The starting design is a nanobody of 122 residues, set against a mostly helical surface of a bacteriocin immunity protein from Collimonas.

Target: MSTQLEKISIDAYFKKIETLSALSLYGQNVKIATHHIVKDVCEFAKNNANNPNTYLLALKEQLTAMANRTHPSMPGYKSTMEYAASLIVIHKL

Starting design: QVQLVESGGGLVQAGASLRLSCAASGSSYITYIIPAGWYRQAPGKQRELVAAILSEDGSANYADSVKGRFTISRDRAKNMVYLQMNSLKPEDTAVYYCNFVYRARGDPYQSWGQGTQVTVSS

Computed backbone of the complex, before any changes:
Amino acid sequence: MSTQLEKISIDAYFKKIETLSALSLYGQNVKIATHHIVKDVCEFAKNNANNPNTYLLALKEQLTAMANRTHPSMPGYKSTMEYAASLIVIHKL
Amino acid sequence: QVQLVESGGGLVQAGASLRLSCAASGSSYITYIIPAGWYRQAPGKQRELVAAILSEDGSANYADSVKGRFTISRDRAKNMVYLQMNSLKPEDTAVYYCNFVYRARGDPYQSWGQGTQVTVSS
Repeated sequence: MSTQLEKISIDAYFKKIETLSALSLYGQNVKIATHHIVKDVCEFAKNNANNPNTYLLALKEQLTAMANRTHPSMPGYKSTMEYAASLIVIHKL
Repeated sequence: QVQLVESGGGLVQAGASLRLSCAASGSSYITYIIPAGWYRQAPGKQRELVAAILSEDGSANYADSVKGRFTISRDRAKNMVYLQMNSLKPEDTAVYYCNFVYRARGDPYQSWGQGTQVTVSS
């Protein structure tokens, strides 16, 4: 998969998790859906990315950075980003 | 910054309909995130969620007390969110607030409007 297509797909998965983070502010329990999206992106990276660990690290870093920039008045938004990042495991080989 | 303005409230008799509107405006560096909602607060009560748009295709969730009577919708081109309120009851009397989540220059924010009063007389 091209570098440009990788960036597009990372952004698409980030936006899916961002939507769930926002939904948590409207009374939705998003943990199961967040887990499913992270499982899906891990499988996508394994099958399609040039380097799955580099791909997933880029997404994990975006989620972590967004959580760190999220004001405490939006705790569900922050914690959903943190949860998604925690589910992304980078295995060193 | 996003500015939110609610409108369409008023005094009506039980059984009537009202359509609330919420206009969002801001700088060109705003990215709106899909969920948006309407809340209400009656005197002496806590603010409660009334309706929320949950997905890009417009699927929505409603408080049990308003299901079948209220419909949330939006016009993406105009950055408008609406609440159609049918079969209004005195128990629907409250200040209604809209709420959006958005990114401004990459940072996430949640904004609230000033509210619009809905009063339903028996």

Numbering runs sequentially along each chain, without an antibody scheme. Binder residues from the framework, CDR2, CDR1 and CDR3 surround the target's Tyr26. CDR3 also covers the target's Met66, Met74 and Tyr77 and forms salt bridges with its Glu18 and Arg69. All structures and changes in binding here are computed, not measured.

## Candidate 1

The binder takes three mutations: Ile33 to Leu, Gly37 to Asn and Pro108 to Ile. Ile33 rests on the target's Glu18, Gly37 grazes Tyr26, and Pro108 sits against Met66, Thr70 and Tyr77. Prediction places this candidate far below the starting design. No reliable pose emerges, so contacts cannot explain why.

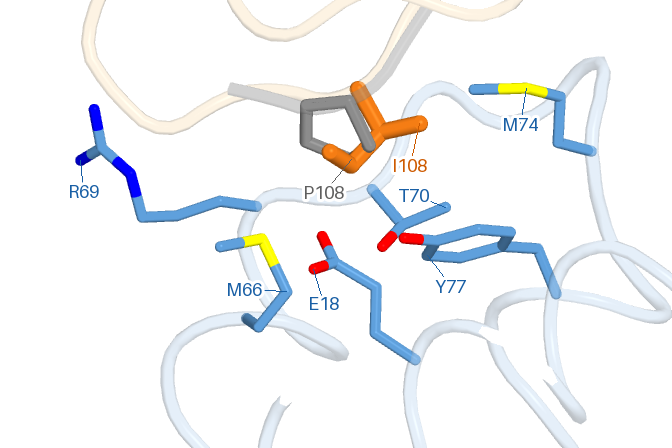
Pro108 to Ile near the target's Met66, Thr70 and Tyr77, with the old side chain gray, the new orange and target residues blue. Dashes in these pictures mark polar contacts in a single prediction; the text goes by what most predictions agree on, which may be fewer bonds.

## Candidate 2

Pro35 goes to Val, Leu54 to Pro and Val101 to Phe. All three line the target's helix around Ala22 and Leu23, and Val101 also reaches Tyr77. Predicted binding decreases. Val35 keeps proline's partners, but Pro54 loses the target's Leu23 and Gln28, while Phe101 trades Ala22 and Tyr77 for Met74. Either loss could be responsible.

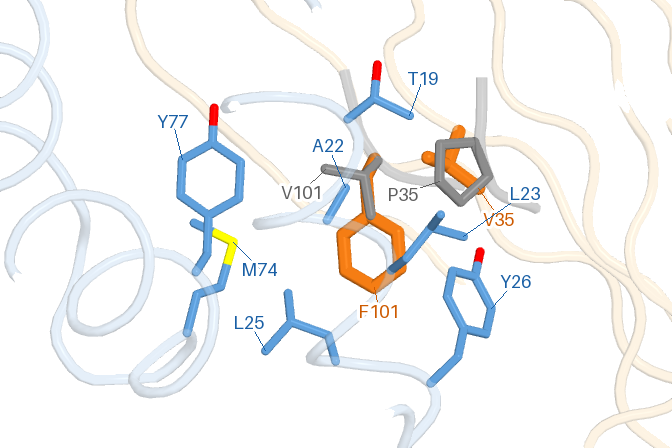
Val101 to Phe and Pro35 to Val beside the target's Ala22, Leu25 and Tyr26.

## Candidate 3

Asn61 in CDR2, which brushes the target's Gln28, becomes Lys, and Gln110 in CDR3, which lies against Met74, becomes Gly. Modelled in complex, this looks like a much weaker binder, with no dependable pose. Stripping away the side chain at 110 may contribute.

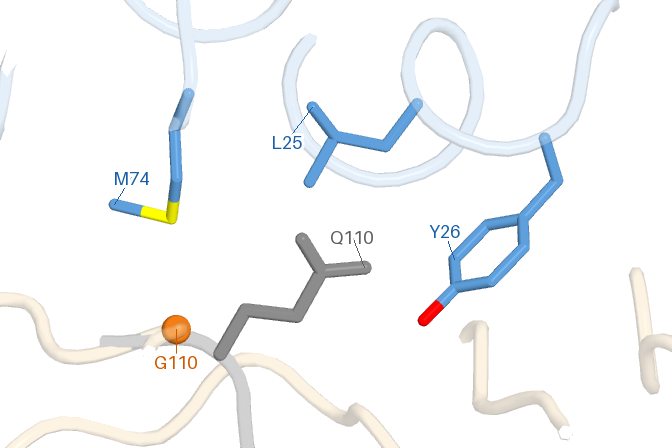
Gln110 to Gly near the target's Tyr26 and Met74.

## Candidate 4

Pro35 to Val returns, paired with Tyr109 to Ala. Pro35 touches the target's Ala22, Leu23 and Tyr26, while Tyr109 hardly meets Met74. Predicted binding strength is far higher, and this becomes the working design.

Both positions keep their partners, but CDR1 shifts: the binder's Ile33 leaves the target's Glu18, Tyr32 and Ile34 take over, and Ile34 also reaches Ala22. Removing proline's backbone constraint may let the loop settle, though the two mutations cannot be separated.

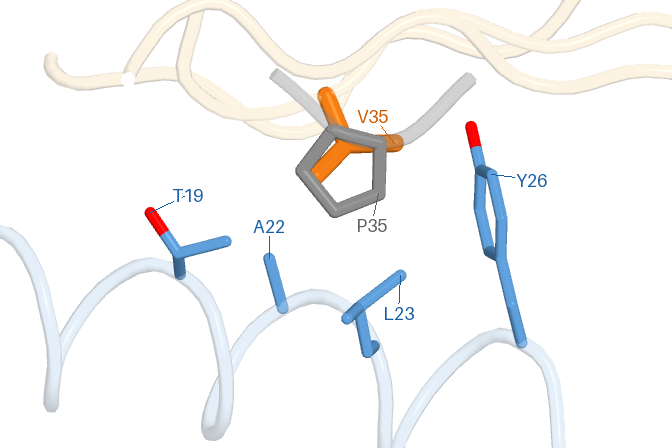
Pro35 to Val beside the target's Ala22, Leu23 and Tyr26.

## Candidate 5

Leu54, now against the target's Thr19 and Leu23, changes to Ile. Asn99, which hydrogen-bonds to the target's Tyr26, changes to Phe. Computed binding is enhanced, and both mutations carry forward.

Ile54 touches only Thr19, and Phe99 lies against Tyr26 without hydrogen bonds. New contacts elsewhere may compensate: the binder's Arg47 engages the target's Tyr26 and Leu25 backbone, and its Tyr32 reaches Lys15.

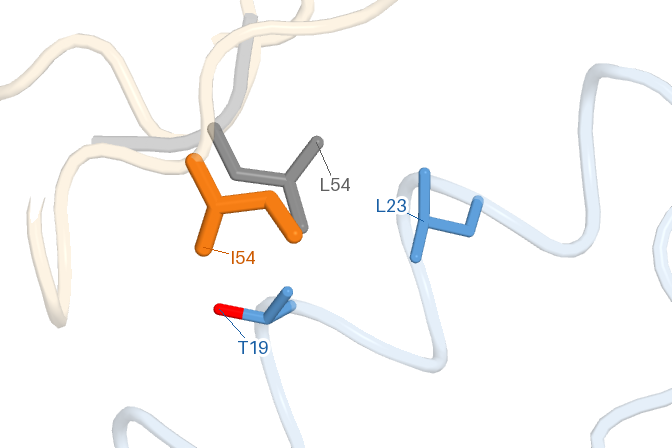
Leu54 to Ile beside the target's Thr19 and Leu23.

## Candidate 6

Gly106, which skims the target's Met66 and Arg69, becomes Tyr. Gln110, now hydrogen-bonded to Tyr26 as well as touching Met74, becomes Met. With these mutations, the binder's modelled interaction is far weaker.

Tyr106 lies against the target's Arg69, but the binder's Arg105 loses its backbone hydrogen bond there. Met110 keeps Met74 yet cannot replace glutamine's bond to Tyr26, a plausible cost.

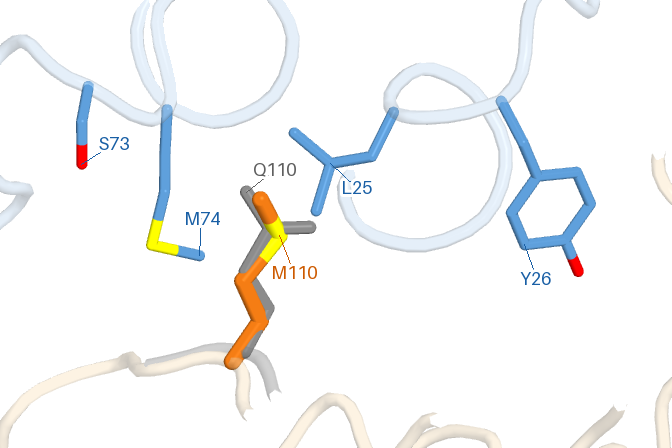
Gln110 to Met near the target's Tyr26 and Met74.

## Candidate 7

Here Ile34 goes to Val, Arg103 to Tyr and Gln110 to Arg. Ile34 covers the target's Glu18, Ala22 and Tyr77, Arg103 pairs with Glu18, and Gln110 contacts Tyr26 and Met74. Prediction puts the candidate far below the working design.

Tyr103 hydrogen-bonds to the target's Glu18 and Tyr77, and Arg110 to its Ser73 backbone. These apparently fail to repay the lost salt bridge, the lost Tyr26 bond and the shorter reach of Val34, which keeps only Glu18.

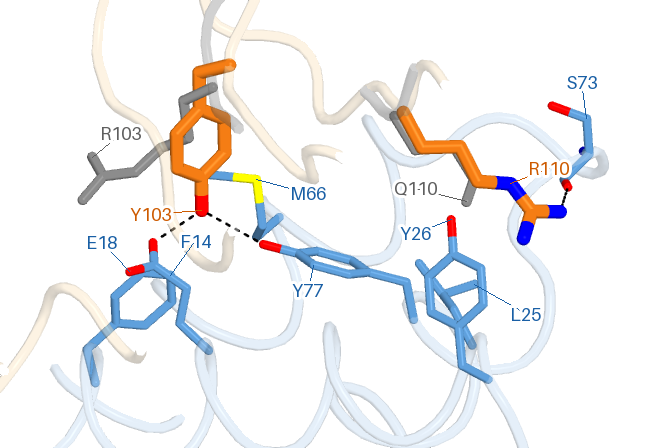
Arg103 to Tyr and Gln110 to Arg with the target's Glu18, Tyr26, Ser73 and Tyr77.

## Candidate 8

Ser55 goes to Phe, Phe99 back to Asn, and Gly106 to Tyr. Ser55 has no lasting target contact, Phe99 rests on the target's Tyr26, and Gly106 grazes Met66 and Arg69. Predicted binding increases, and all three join the working design.

Asn99 restores its hydrogen bonds to Tyr26, Tyr106 settles against Arg69, and Phe55 stays clear of the target. The binder's Tyr32 also gains a hydrogen bond to Glu18. The added bonds and packing probably help, and Tyr106 being tolerated here points toward Met110 as the trouble in candidate 6.

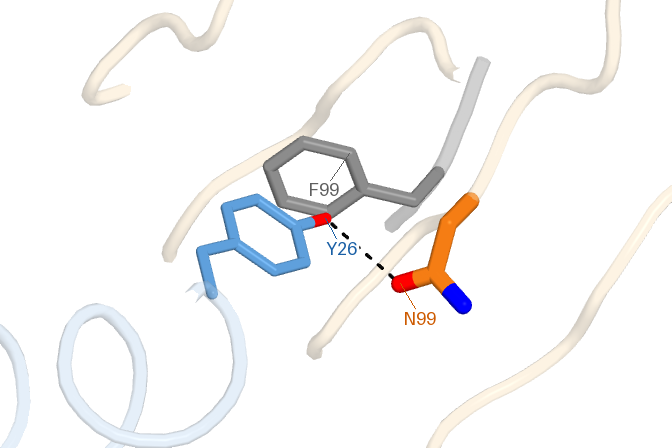
Phe99 to Asn beside the target's Tyr26.

## Candidate 9

Asn61, at the fringe by the target's Gln28, becomes Thr. Val101, nestled among Ala22, Leu25, Tyr26 and Tyr77, becomes Leu. The modelled variant appears to be a much weaker binder. Thr61 stays peripheral, while Leu101 loses Tyr77, as Phe101 did. Valine's compact shape may suit this hollow better.

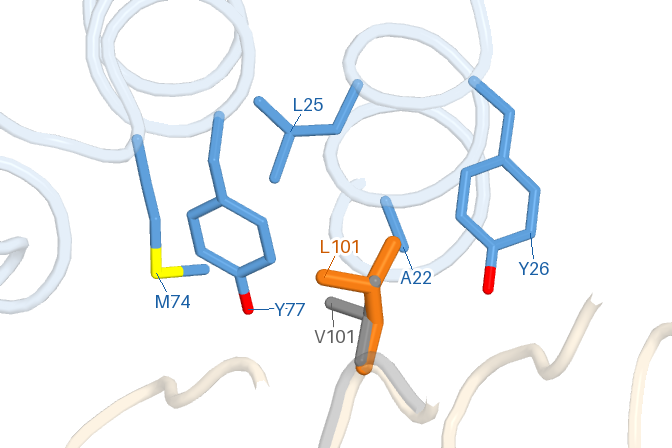
Val101 to Leu among the target's Ala22, Leu25, Tyr26 and Tyr77.

## Candidate 10

Val101 changes to Ala and Pro108 to Lys, altering two CDR3 residues that touch the target's Tyr77. Expected binding strength is far lower, and no trustworthy pose is found. Alanine may underfill the hollow, while lysine brings charge to a largely nonpolar patch.

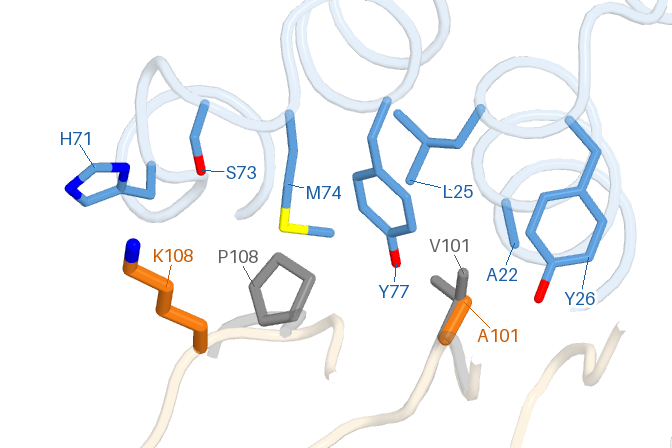
Pro108 to Lys and Val101 to Ala, overlaid on the working design's pose, near the target's Tyr26, Met74 and Tyr77.

## Candidate 11

Tyr32 goes to Lys, Ile54 to Leu and Tyr106 to Phe. They currently meet the target's Glu18, its Thr19 and Leu23, and its Arg69, respectively. Computed binding is diminished.

Lys32 forms a salt bridge with Glu18 but sits near the target's Lys15, where repulsion may offset the gain. Leu54 keeps both partners, while Phe106, lacking the hydroxyl, only brushes Arg69.

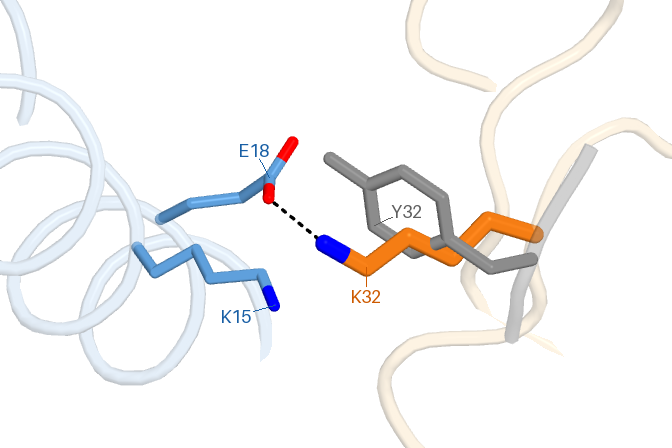
Tyr32 to Lys beside the target's Lys15 and Glu18.

## Candidate 12

Asn61, skimming the target's Gln28, becomes Gln, and Pro108, against Met66, Thr70 and Tyr77, becomes Leu. Carrying this pair, the binder is predicted to interact far more weakly.

Gln61 gains a hydrogen bond to Gln28, but Leu108 swaps Met66 and Thr70 for Met74. The binder's Ile34 and Val101 both lose the target's Tyr77, suggesting that proline holds the neighbouring contacts in place.

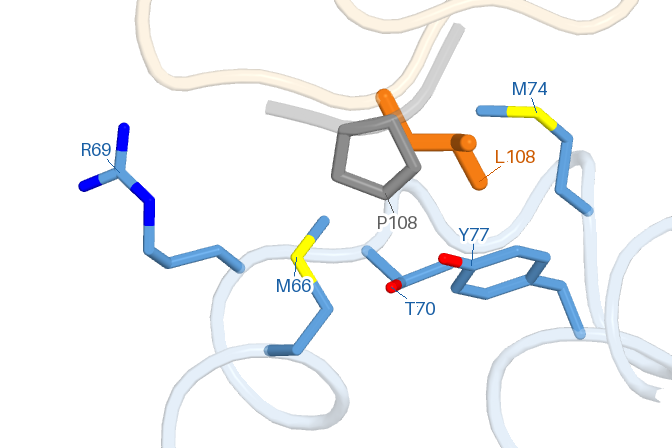
Pro108 to Leu among the target's Met66, Thr70, Met74 and Tyr77.

## Candidate 13

Ile34 goes to Ala, Gly37 to Leu and Asp107 to Pro. Ile34 spans the target's Glu18, Thr19, Ala22 and Tyr77, the Gly37 backbone hydrogen-bonds to Tyr26, and Asp107 pairs with Arg69. The candidate falls far below the working design in prediction, without a credible pose. Lost packing at 34 or crowding at 37 could be responsible.

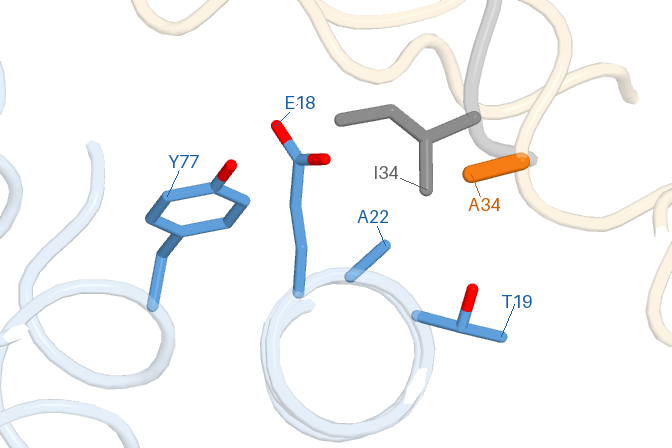
Ile34 to Ala near the target's Glu18, Thr19, Ala22 and Tyr77.

## Candidate 14

Asn99, hydrogen-bonded to the target's Tyr26, changes to Thr. Arg103, which pairs with Glu18 and touches Met66, changes to Gly. Predicted binding drops sharply.

Thr99 keeps the backbone hydrogen bond but not the side-chain one, and Gly103 makes no lasting contact. Since an earlier working design managed with Phe99, losing arginine seems the likelier cause.

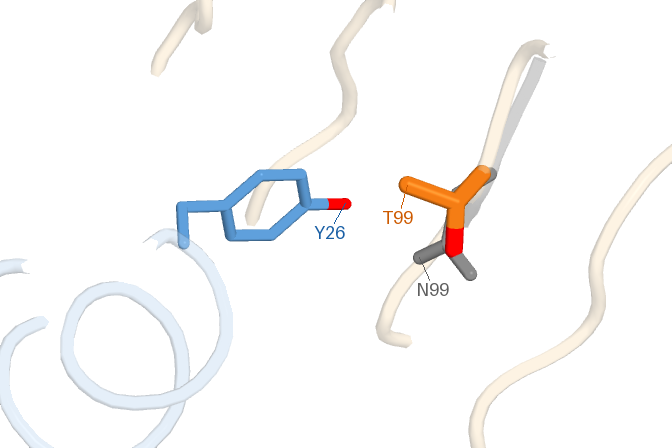
Asn99 to Thr beside the target's Tyr26.

## Candidate 15

Ile34 becomes Phe, Val101 becomes Arg and Asp107 becomes His. The first two share the target's Ala22 and Tyr77, and the third pairs with Arg69. In the model this is a far weaker binder, with no convincing pose. Two bulky side chains, one charged, may overfill the nonpolar centre.

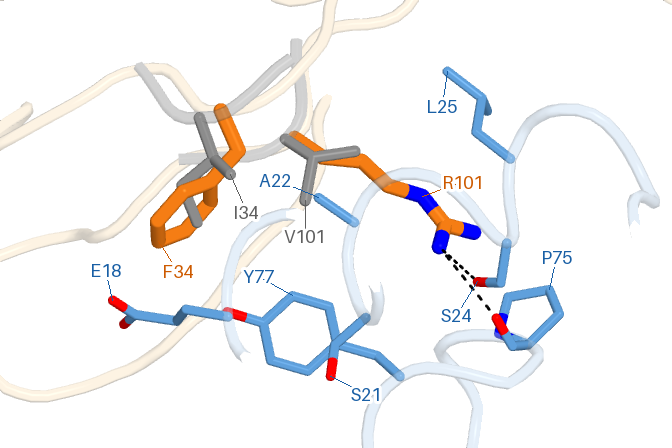
Val101 to Arg and Ile34 to Phe near the target's Glu18, Ala22, Leu25 and Tyr77.

## Candidate 16

The binder's Ser28 goes to Gly, Ala104 to Leu and Asp107 to Gly. Only Asp107 has a steady target contact, its salt bridge with Arg69. Predicted binding strength is about level, and the working design stays.

Gly28 and Leu104 stay off the target. The salt bridge and Tyr106's contact with Arg69 both vanish, while Pro108 gains the target's Met74. The Arg69 contacts seem dispensable, at least in this combination.

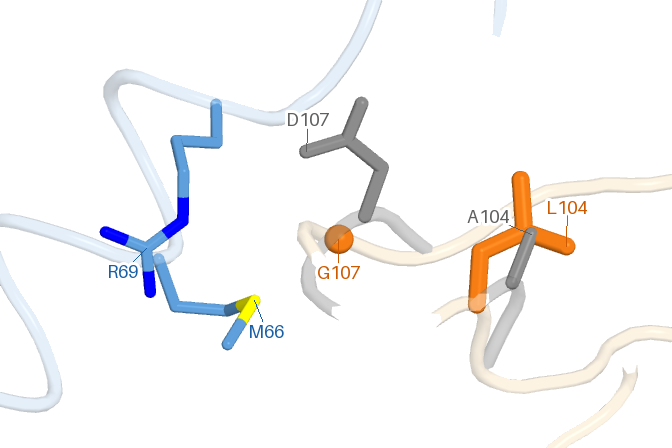
Asp107 to Gly and Ala104 to Leu near the target's Met66 and Arg69.

## What this target wants

The best design is candidate 8, with a confidently modelled interface and far stronger predicted binding than the start. It carries Pro35 to Val, Leu54 to Ile, Ser55 to Phe, Gly106 to Tyr and Tyr109 to Ala.

Final design: QVQLVESGGGLVQAGASLRLSCAASGSSYITYIIVAGWYRQAPGKQRELVAAIIFEDGSANYADSVKGRFTISRDRAKNMVYLQMNSLKPEDTAVYYCNFVYRARYDPAQSWGQGTQVTVSS

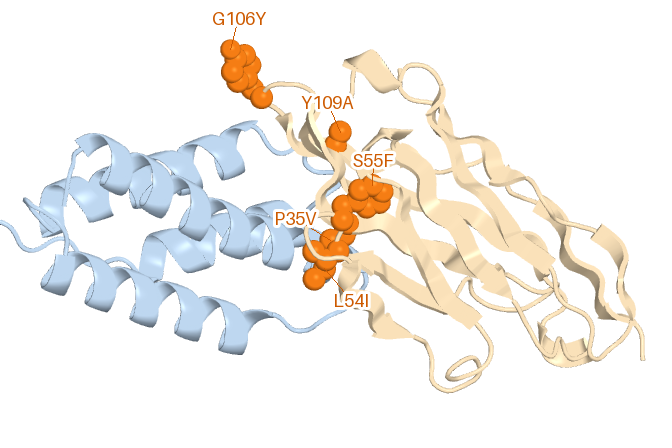
The whole final complex, with the target pale blue, the binder pale orange and side chains that differ from the start as orange spheres.

Mutations always came in groups, so individual preferences are inferences. The predictions favor a closely fitted nonpolar centre, with the binder's Ile34, Val35, Ile54 and Val101 along the target's helix around Ala22, and Pro108 against Met66, Thr70 and Tyr77. Around the target's Tyr26, they favor tiny Gly37 and hydrogen-bonding Asn99, although Phe99 is tolerated. Gln110 suits the target's Met74 edge.

At the target's Glu18, the predictions favor keeping Arg103's salt bridge and a neutral, hydrogen-bonding Tyr32. The Arg69 side appears more forgiving. They disfavor resizing positions 34 or 101, enlarging Gly37, replacing Pro108 or Gln110, and adding positive charge near the target's Lys15. A new hydrogen bond at the rim does not appear to make up for disturbed packing at the centre.